Editing an antibody against a PapB/FocB family regulator

The surface this antibody covers consists of a helix with several exposed acidic side chains, the loop that follows it, and the beginning of the next helix. It belongs to a PapB/FocB family transcriptional regulator of fimbrial expression from Enterobacteriaceae, and the binder is an antibody Fv. Every structure and binding outcome here comes from computation, with no experimental measurement behind it.

Target sequence: MSSLLNGGKMFLHLRPGEVSDEMFYSLIDLSSIRSEKVVNALRDHFVESKRRVDVCSKYNVNPGYLSIKIKELQGINSKAINYYQHYNQKMGVTKIS

Starting design: VH: QVQLQESGPGLVAPSQSLSITCTVSGFSLSYYSVNWVRQPPGKGLEWLGMILPLGITEYNSALKSRLSISKDNSKSQVFLKMNSLHTDDTARYYCARGRIRRMDYWGQGTTLTVSS VL: DIVLTQSPASLSASVGETVTITCRASGNVDNFLAWYQQKQGKSPQLLVYSASNLADGVPSRFSGSGSGTQYSLKINSLQPEDFGSYYCQHDSTYPITFGGGTKLEIK

The predicted pose of the binder on its target:
């Protein structure tokens, strides 16, 4: 379970409608997701704040499968936040580019 | 219409640096990654690296110390820089649009010859 | 790094024949495998992704199959426009790697 349930670290949890396109598509490329219809369903959910039942119907995606992929993206996001915090603390280097 | 076009120097001397620009149109660098792939004459494809929409990069393990990929979203351009060139770097260099780690649209490629 | 080994390295076949190209991975790629076609003098084009899904516009005479470490691309009823080189590519982990290629020549 995410640390959100254990301490209210809101940034460790992706919220519907609060994910930018750049963040979303980067998470997708770091994931095991390879189906465009699943990507489109997840985008509508995380970027456009559409409900899970609605995106599953619209894109003909199995709800259980979607739930598994949502958890995968949450896990990637949590690891990326932990790495970013560690990098900034240990290296003290502003990313160039 | 999705297009990618590479532009580079053509001929470079050994030990010098390579700089190739990939100019894209028909899609946004905020939604797609860009991959760099090279092909030596008569040989196969070699993945060099990629840049994600957020600007995070991944590189070929063997070439990582010599490679740098960057981009400018406002100019729709992706840049490949490679240092310490040698004759084995002679190849055709492609940029390719990526999403879900597959490369669906490719540029025509630009040839780099490394020769004294 | 995962190494992809294609066989055969080259193949000659006649129009109308069925050919199969194989790709063997040094570790499990869990169906995260793509196939590309490269005609002489042209850029590569995506044929198959996720082991078995045809990319848009690819004729149904192409099919991909396999799992784990063993994958195949099959071309039924070979056409003159099918000659060229074929590459497998995995996307299961970084770095992304390509197979060594298979050159298909039409007799």
């Amino acid at each position: 379970m995410s640390s959100l349930l254990n301490g209210g670290k809101m940034f460790l949890h992706l919220r519907p409608g609060e994910v930018s396109d750049e963040m979303f598509y980067s998470l997708i490329d770091l994931s095991s997701i390879r189906s465009e219809k699943v990507v489109n369903a997840l985008r509508d959910h995380f970027v456009e704040s559409k409900r899970r039942v609605d995106v599953c119907s619209k894109y003909n995606v199995n709800p259980g499968y979607l739930s598994i992929k949502i958890k995968e993206l949450q896990g990637i996001n949590s690891k990326a936040i932990n790495y970013y915090q560690h990098y900034n603390q240990k290296m003290g280097v502003t990313k160039i580019s | 219409q999705v297009q990618l076009q590479e532009s580079g120097p053509g001929l470079v001397a050994p030990s010098q640096s390579l700089s190739i620009t990939c100019t894209v149109s028909g899609f946004s660098l905020s939604y797609y990654s860009v991959n760099w792939v090279r092909q030596p004459p008569g040989k196969g494809l070699e993945w060099l690296g990629m840049i994600l929409p957020l600007g995070i990069t991944e590189y070929n393990s063997a070439l990582k110390s010599r490679l740098s990929i960057s981009k400018d979203n406002s100019k729709s351009q992706v840049f490949l820089k490679m240092n310490s060139l040698h004759t084995d770097d002679t190849a055709r260099y492609y940029c390719a649009r990526g999403r879900i780690r597959r490369m669906d649209y490719w540029g025509q490629g630009t040839t780099l010859t490394v020769s004294s | 790094d995962i190494v992809l080994t294609q066989s055969p390295a080259s193949l000659s076949a006649s129009v109308g024949e069925t050919v199969t190209i194989t790709c063997r991975a040094s570790g499990n790629v869990d169906n995260f495998l793509a196939w590309y076609q490269q005609k002489q003098g042209k850029s590569p084009q995506l044929l198959v992704y996720s082991a078995s899904n045809l990319a848009d516009g690819v004729p149904s005479r192409f099919s991909g199959s396999g799992s784990g470490t063993q994958y195949s691309l099959k071309i039924n009823s070979l056409q003159p426009e099918d000659f060229g080189s074929y590459y497998c590519q995995h996307d299961s982990t970084y770095p992304i790697t390509f197979g060594g290629g298979t050159k298909l020549e039409i007799k």

Binder residues carry H: for the heavy chain or L: for the light chain, and target residues have no prefix. Numbering is sequential along each chain. Each variant is made from the best design so far and compared with it.

1. Threonine in place of H:Leu52 reduces predicted binding, so the starting design stays. The leucine, in CDR-H2, lies against Ser26, Asp29 and Leu30 on the target's helix. Threonine is shorter and more polar, and probably covers this patch less well, but the variant has no reliable pose in which to check.

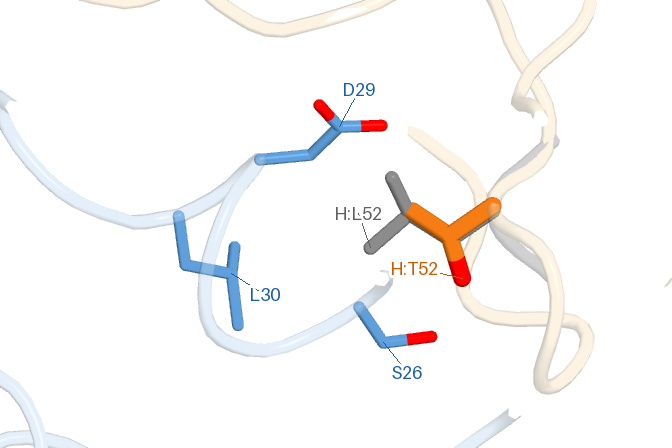
Threonine in place of H:Leu52, overlaid on the earlier pose near Ser26, Asp29 and Leu30, with the old side chain gray, the new one orange and target residues blue. The close-ups each come from a single predicted structure, whose polar contacts are dashed; only those that persist from model to model count as bonds in the text.

2. With serine in place of H:Gly98 and histidine in place of L:Phe32, computed binding goes up, and both edits are carried forward. Position H:98, in CDR-H3, only grazes Asp29 before and after. In CDR-L1, the histidine keeps the phenylalanine's contact with Arg34 but no longer reaches the target's Ser32. Elsewhere, H:Arg102 gains a salt bridge to Glu36. That may explain the gain, though neither edit can be credited alone.

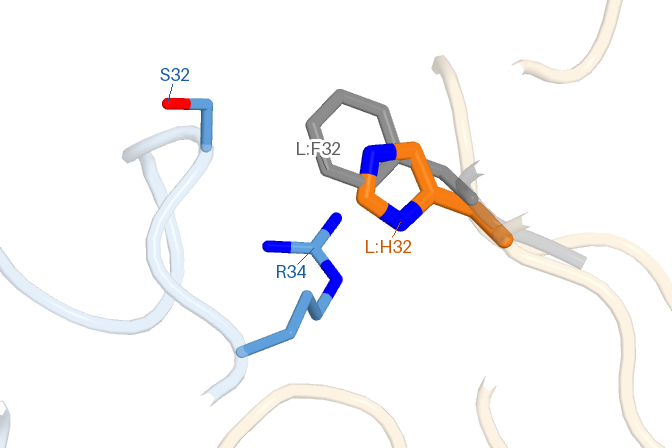
Histidine in place of L:Phe32, with the target's Ser32 and Arg34.

3. Glutamine in place of H:Arg102 sharply reduces predicted binding and is dropped. This CDR-H3 arginine hydrogen-bonds to the backbone of Arg34 and pairs with Glu36, whereas the variant finds no dependable pose. Glutamine can donate hydrogen bonds but is shorter and neutral, which suggests that reach or charge matters here.

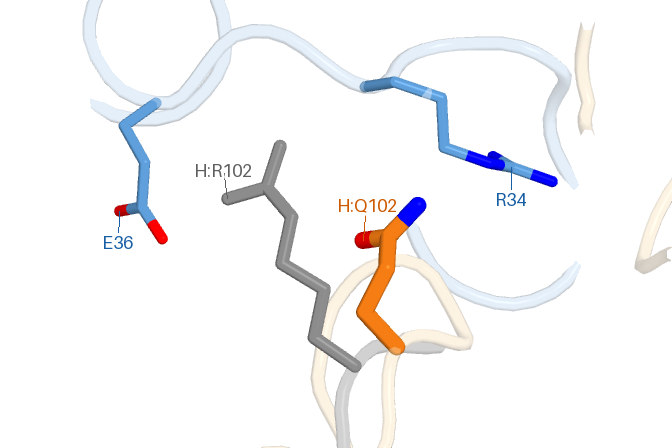
Glutamine in place of H:Arg102, with Arg34 and Glu36.

4. Glutamate in place of H:Leu52 comes with serine in place of H:Ile100. Computed binding goes far down, and neither is kept. The isoleucine, in CDR-H3, rests on Arg34 and Glu36 while its backbone hydrogen-bonds to Asp29. Serine offers much less packing surface, and glutamate would put a negative charge beside Asp29. Either could be responsible, and the new pose is too uncertain to interpret.

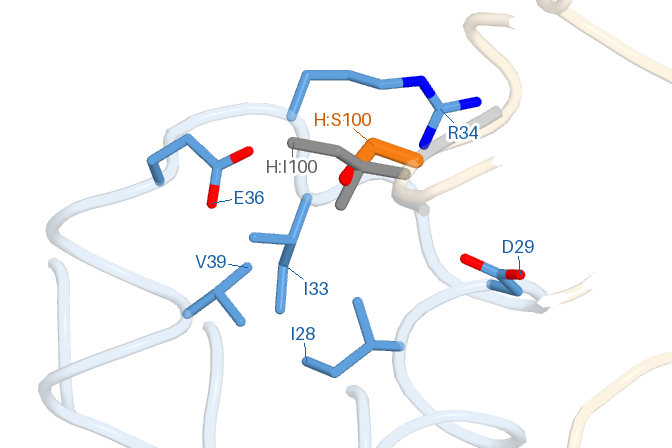
Serine in place of H:Ile100, overlaid on the earlier pose near Asp29, Arg34, Glu36 and Val39.

5. Proline in place of H:Tyr31 leaves predicted binding essentially unchanged and is not adopted. The CDR-H1 tyrosine packs against Asp21 and Tyr25, while proline only brushes these and Glu22. H:Asn73 loses its hydrogen bond to Glu22 and H:Ile100 leaves Glu36, but new packing appears on Ser26, Ile28 and Asp29. The aromatic ring seems dispensable, perhaps because these shifts compensate.

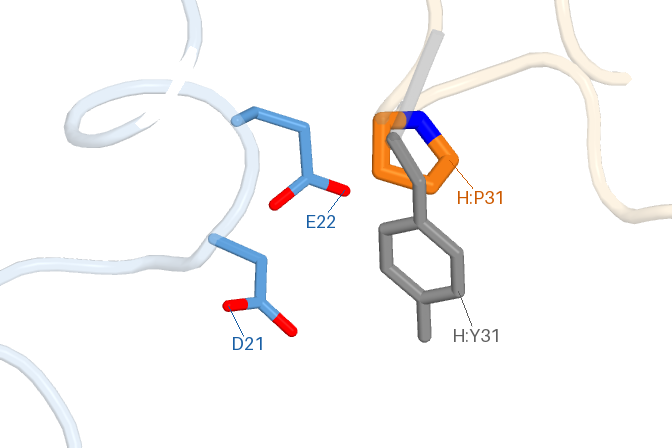
Proline in place of H:Tyr31 near Asp21 and Glu22, with the old binder overlaid on the new pose.

6. Combining glycine in place of H:Leu54 with glutamate in place of H:Ile100 reduces predicted binding heavily, and the pair is discarded. The CDR-H2 leucine covers Glu22 and Met23, and its backbone hydrogen-bonds to Ser26. Glycine removes that side chain, while glutamate would bring a negative charge close to Asp29 and Glu36. Both are plausible causes, but the variant cannot be placed with confidence.

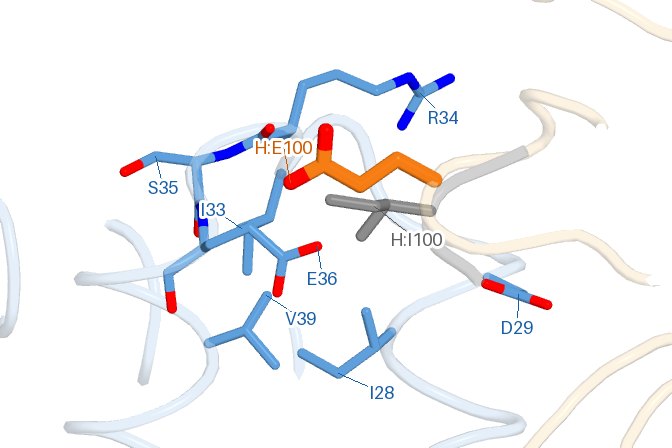
Glutamate in place of H:Ile100, overlaid on the earlier pose near Asp29, Arg34, Glu36 and Val39.

7. Tryptophan in place of H:Tyr31, together with aspartate in place of H:Arg102, sends computed binding steeply down. The best design so far stands. No trustworthy pose shows whether the larger ring fits against Asp21 and Tyr25. Aspartate is the likelier cause, since it would face Glu36 with a like charge and variant 3 shows this position is sensitive.

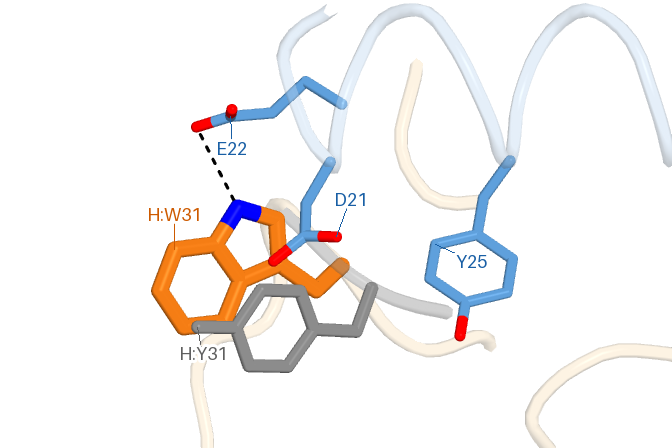
Tryptophan in place of H:Tyr31, with Asp21, Glu22 and Tyr25.

8. With phenylalanine in place of L:Ile96, predicted binding is improved, and this becomes the best design so far. Neither residue at this CDR-L3 position touches the target consistently, so the contacts do not explain the gain. The position commonly lies where the heavy and light chains meet, and a larger ring might steady the binding loops from beneath.

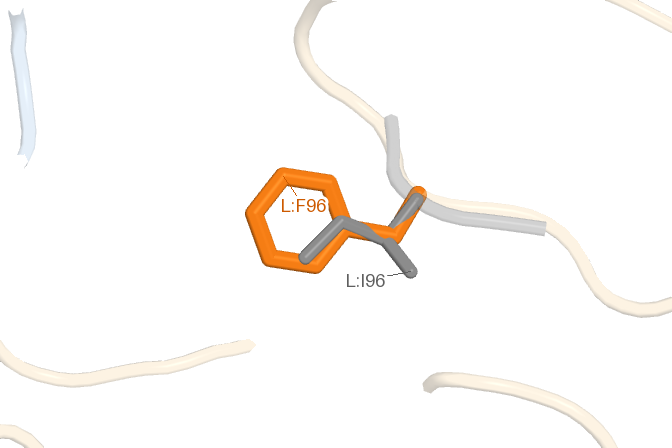
Phenylalanine in place of L:Ile96, with no target residue close enough to draw.

9. Asparagine in place of H:Arg101 is paired with tyrosine in place of H:Arg102. Predicted binding is greatly reduced, and both arginines stay. H:Arg101, in CDR-H3, hydrogen-bonds to the backbone of Asp29 and lies against Arg34 despite their like charges. The variant has no credible pose. Losing the H:Arg102 salt bridge to Glu36 could be enough, so the importance of H:Arg101 remains open.

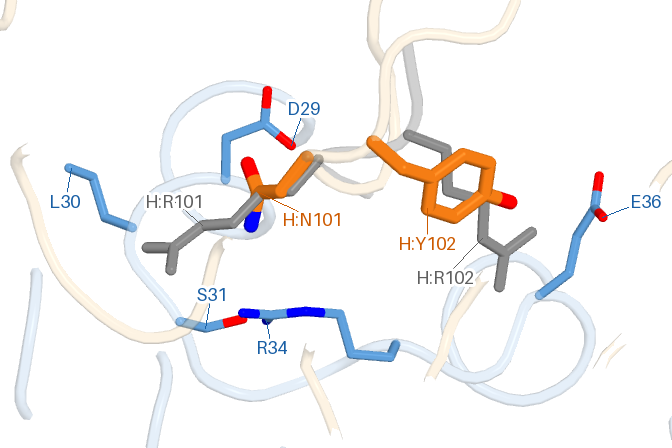
Asparagine in place of H:Arg101 and tyrosine in place of H:Arg102, overlaid on the earlier pose near Asp29, Arg34 and Glu36.

10. Glutamate in place of H:Tyr31 and phenylalanine in place of H:Leu54 leave computed binding about level, and neither is taken up. Phenylalanine preserves the packing on Glu22 and Met23 and the backbone bond to Ser26, so this spot appears to accept another large hydrophobic residue. Glutamate still rests on Tyr25 but sits near the like charge of Asp21, and H:Ser30 loses its hydrogen bond to Glu22. Opposing effects could be cancelling.

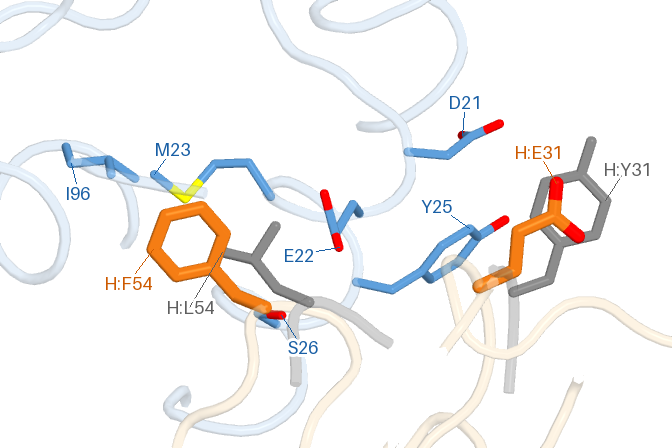
Phenylalanine in place of H:Leu54 and glutamate in place of H:Tyr31, with Asp21, Glu22, Met23, Tyr25 and Ser26.

11. With arginine in place of H:Tyr31 and glutamine in place of H:Arg99, computed binding goes up, and both edits are retained. The new arginine keeps the packing on Asp21 and Tyr25 and adds a salt bridge to Asp21, although it also approaches the positive Arg43. In CDR-H3, glutamine lies on Tyr25 as H:Arg99 does before the edit. H:Ser30 now hydrogen-bonds to Glu22 backbone to backbone. The salt bridge is an attractive explanation, but the edits are not tested separately.

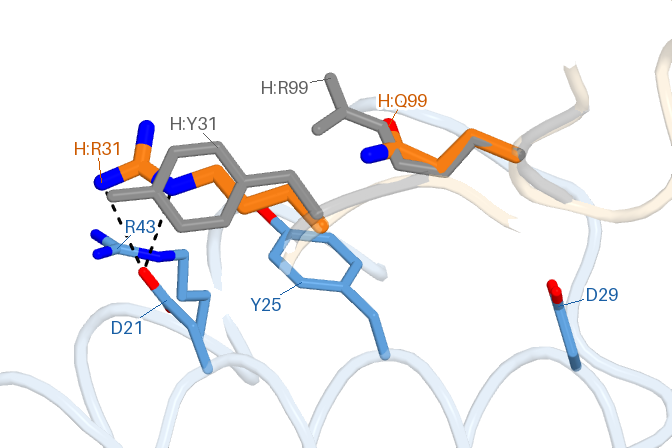
Arginine in place of H:Tyr31 and glutamine in place of H:Arg99, with Asp21, Tyr25, Asp29 and Arg43.

12. Phenylalanine in place of L:Tyr94 improves predicted binding and joins the best design so far. Both rings, in CDR-L3, only skim Asp29 and Leu30, so the contacts offer no clear reason. Removing the hydroxyl may spare the cost of partly burying a polar group near Leu30.

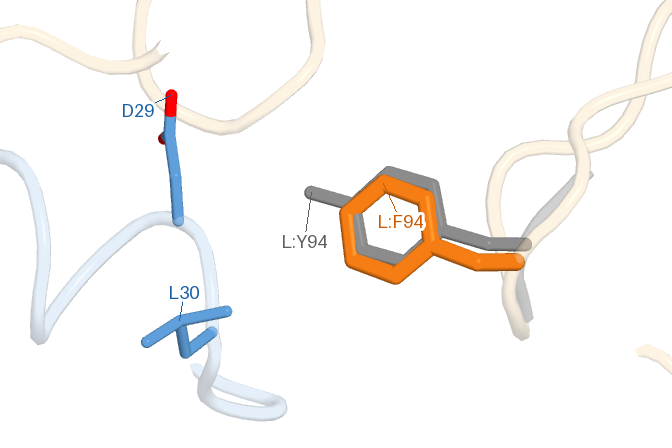
Phenylalanine in place of L:Tyr94, with Asp29 and Leu30.

13. Glycine in place of L:Asn31, along with aspartate in place of L:Ser92, makes no real difference to computed binding, and both are set aside. Position L:31, in CDR-L1, has no lasting target contact either way. An aspartate in CDR-L3 could in principle pair with Arg34, but like the serine it only grazes that residue.

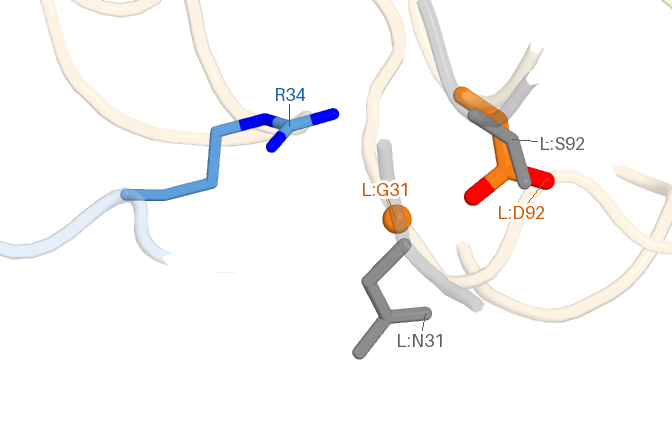
Aspartate in place of L:Ser92 and glycine in place of L:Asn31, with Arg34.

14. With lysine in place of H:Arg102, predicted binding is effectively unchanged, and arginine remains. Lysine holds the salt bridge to Glu36 but gives up the hydrogen bond to the Arg34 backbone, while H:Ile100 loses its packing on Glu36 and Val39. Set beside the glutamine of variant 3, this suggests that a long, positive side chain matters more than the backbone bond.

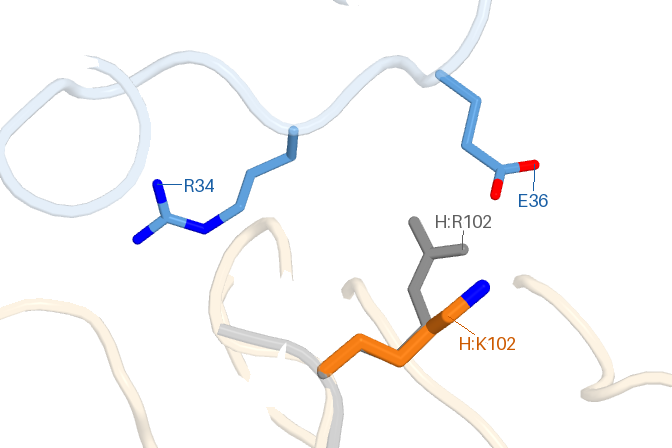
Lysine in place of H:Arg102, with Arg34 and Glu36.

15. Lysine in place of H:Arg102, now with glycine in place of L:Asn31, leaves computed binding about where it is, and the pair is not kept. Lysine again pairs with Glu36 without bonding to the Arg34 backbone, and H:Ile100 slips off Glu36. The glycine forms no persistent target contact and appears to add nothing.

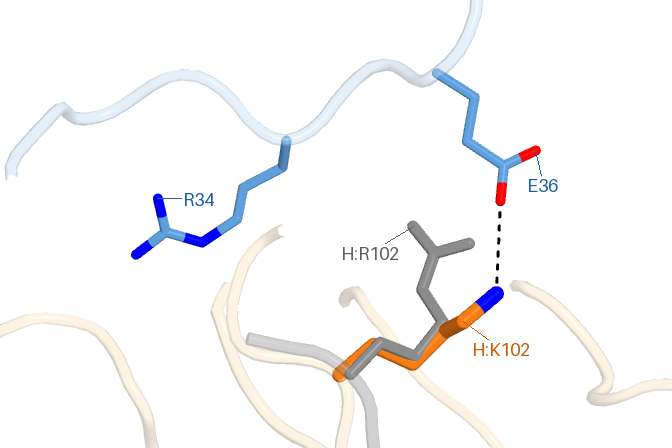
Lysine in place of H:Arg102 in this paired variant, with Arg34 and Glu36.

16. Asparagine in place of H:Ser30 has no clear effect on predicted binding, so serine stays. Both residues, in CDR-H1, lie against Glu22 and hydrogen-bond to it backbone to backbone. Such a bond needs no particular side chain, which probably explains the tolerance.

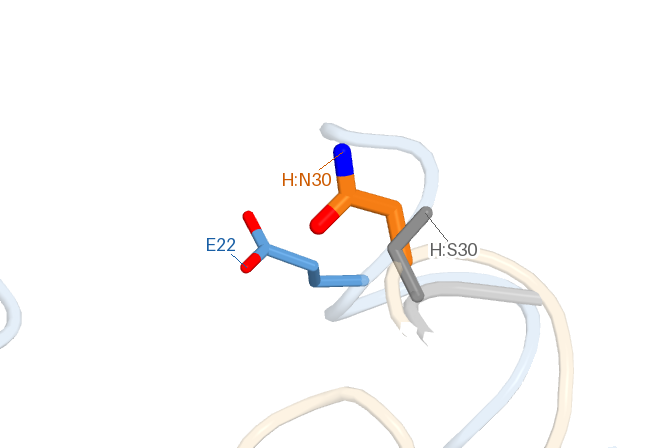
Asparagine in place of H:Ser30, with Glu22.

17. With isoleucine in place of L:Val29 and glycine in place of L:Asn31, computed binding holds roughly steady, and neither edit is adopted. These CDR-L1 positions make no regular contact with the target before or after, and the edits presumably leave the contacting part of the loop undisturbed.

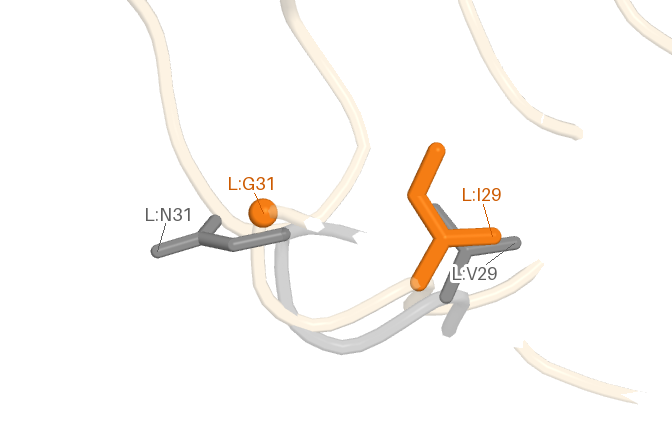
Isoleucine in place of L:Val29 and glycine in place of L:Asn31, with no target residue close enough to draw.

18. Lysine in place of H:Arg102 is combined with asparagine in place of L:Asp30. Predicted binding is practically unchanged, and the best design so far stands. Lysine again keeps the Glu36 salt bridge and loses the backbone bond, and H:Ile100 releases Glu36 and Val39. Position L:30, in CDR-L1, has no stable target contact with or without its charge.

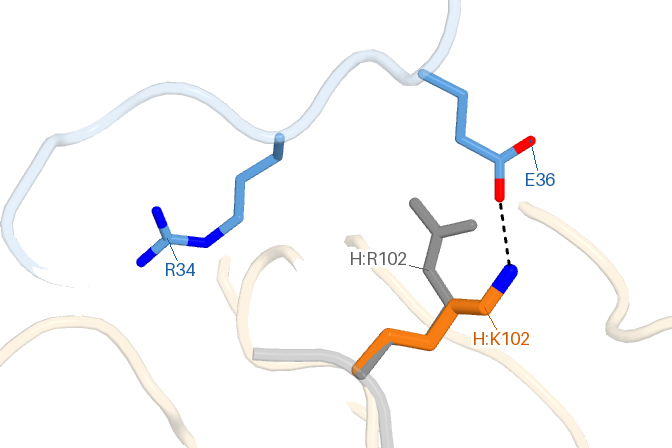
Lysine in place of H:Arg102, with the target's Arg34 and Glu36.

The best design overall is variant 12, with a confidently modelled interface and far better predicted binding than the start. It carries the edits H:Arg31, H:Ser98, H:Gln99, L:His32, L:Phe94 and L:Phe96.

Final design: VH: QVQLQESGPGLVAPSQSLSITCTVSGFSLSRYSVNWVRQPPGKGLEWLGMILPLGITEYNSALKSRLSISKDNSKSQVFLKMNSLHTDDTARYYCARSQIRRMDYWGQGTTLTVSS VL: DIVLTQSPASLSASVGETVTITCRASGNVDNHLAWYQQKQGKSPQLLVYSASNLADGVPSRFSGSGSGTQYSLKINSLQPEDFGSYYCQHDSTFPFTFGGGTKLEIK

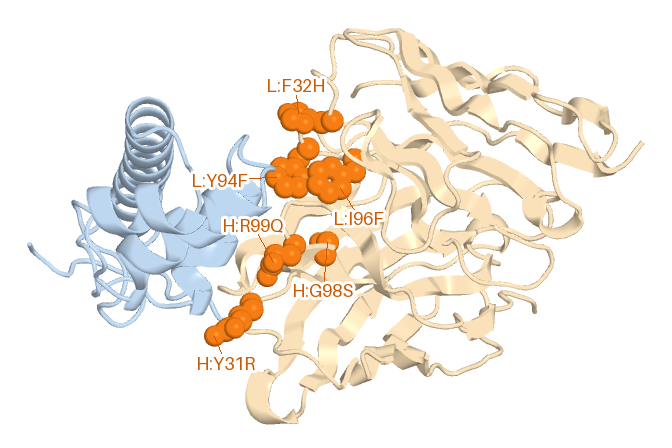
The whole final complex, with the target pale blue, the binder pale orange and side chains that differ from the start as orange spheres.

The predictions favor a binder that meets this target's acidic residues with well-placed positive charges. The clearest case is H:102, where arginine or lysine pairs with Glu36. Arginine at H:31 pairs with Asp21 and is favored together with glutamine at H:99, though H:31 also accepts quite different residues.

They also favor hydrophobic cover along the helix and the region after it: leucine at H:52 over Ser26 and Leu30, leucine or phenylalanine at H:54 over Glu22 and Met23, and isoleucine at H:100 against Arg34, Glu36 and Val39. The evidence for H:54 and H:100 comes only from paired edits. Phenylalanine is preferred at L:94 and L:96, although neither makes firm target contact.

In the final model, Arg34 is held by a salt bridge from L:Asp91 and by packing from L:His32 and H:Arg101. H:Ser33 hydrogen-bonds to Asp29, H:Asn73 hydrogen-bonds to Glu22, and H:Pro53 rests on the helix. None of these is edited in isolation, so keeping them is the cautious choice.

The predictions weigh against removing the positive charge at H:102 and against small or acidic residues at H:52 and H:100, or glycine at H:54. The edits tried at H:30, L:29 to L:31 and L:92 offer no computed benefit.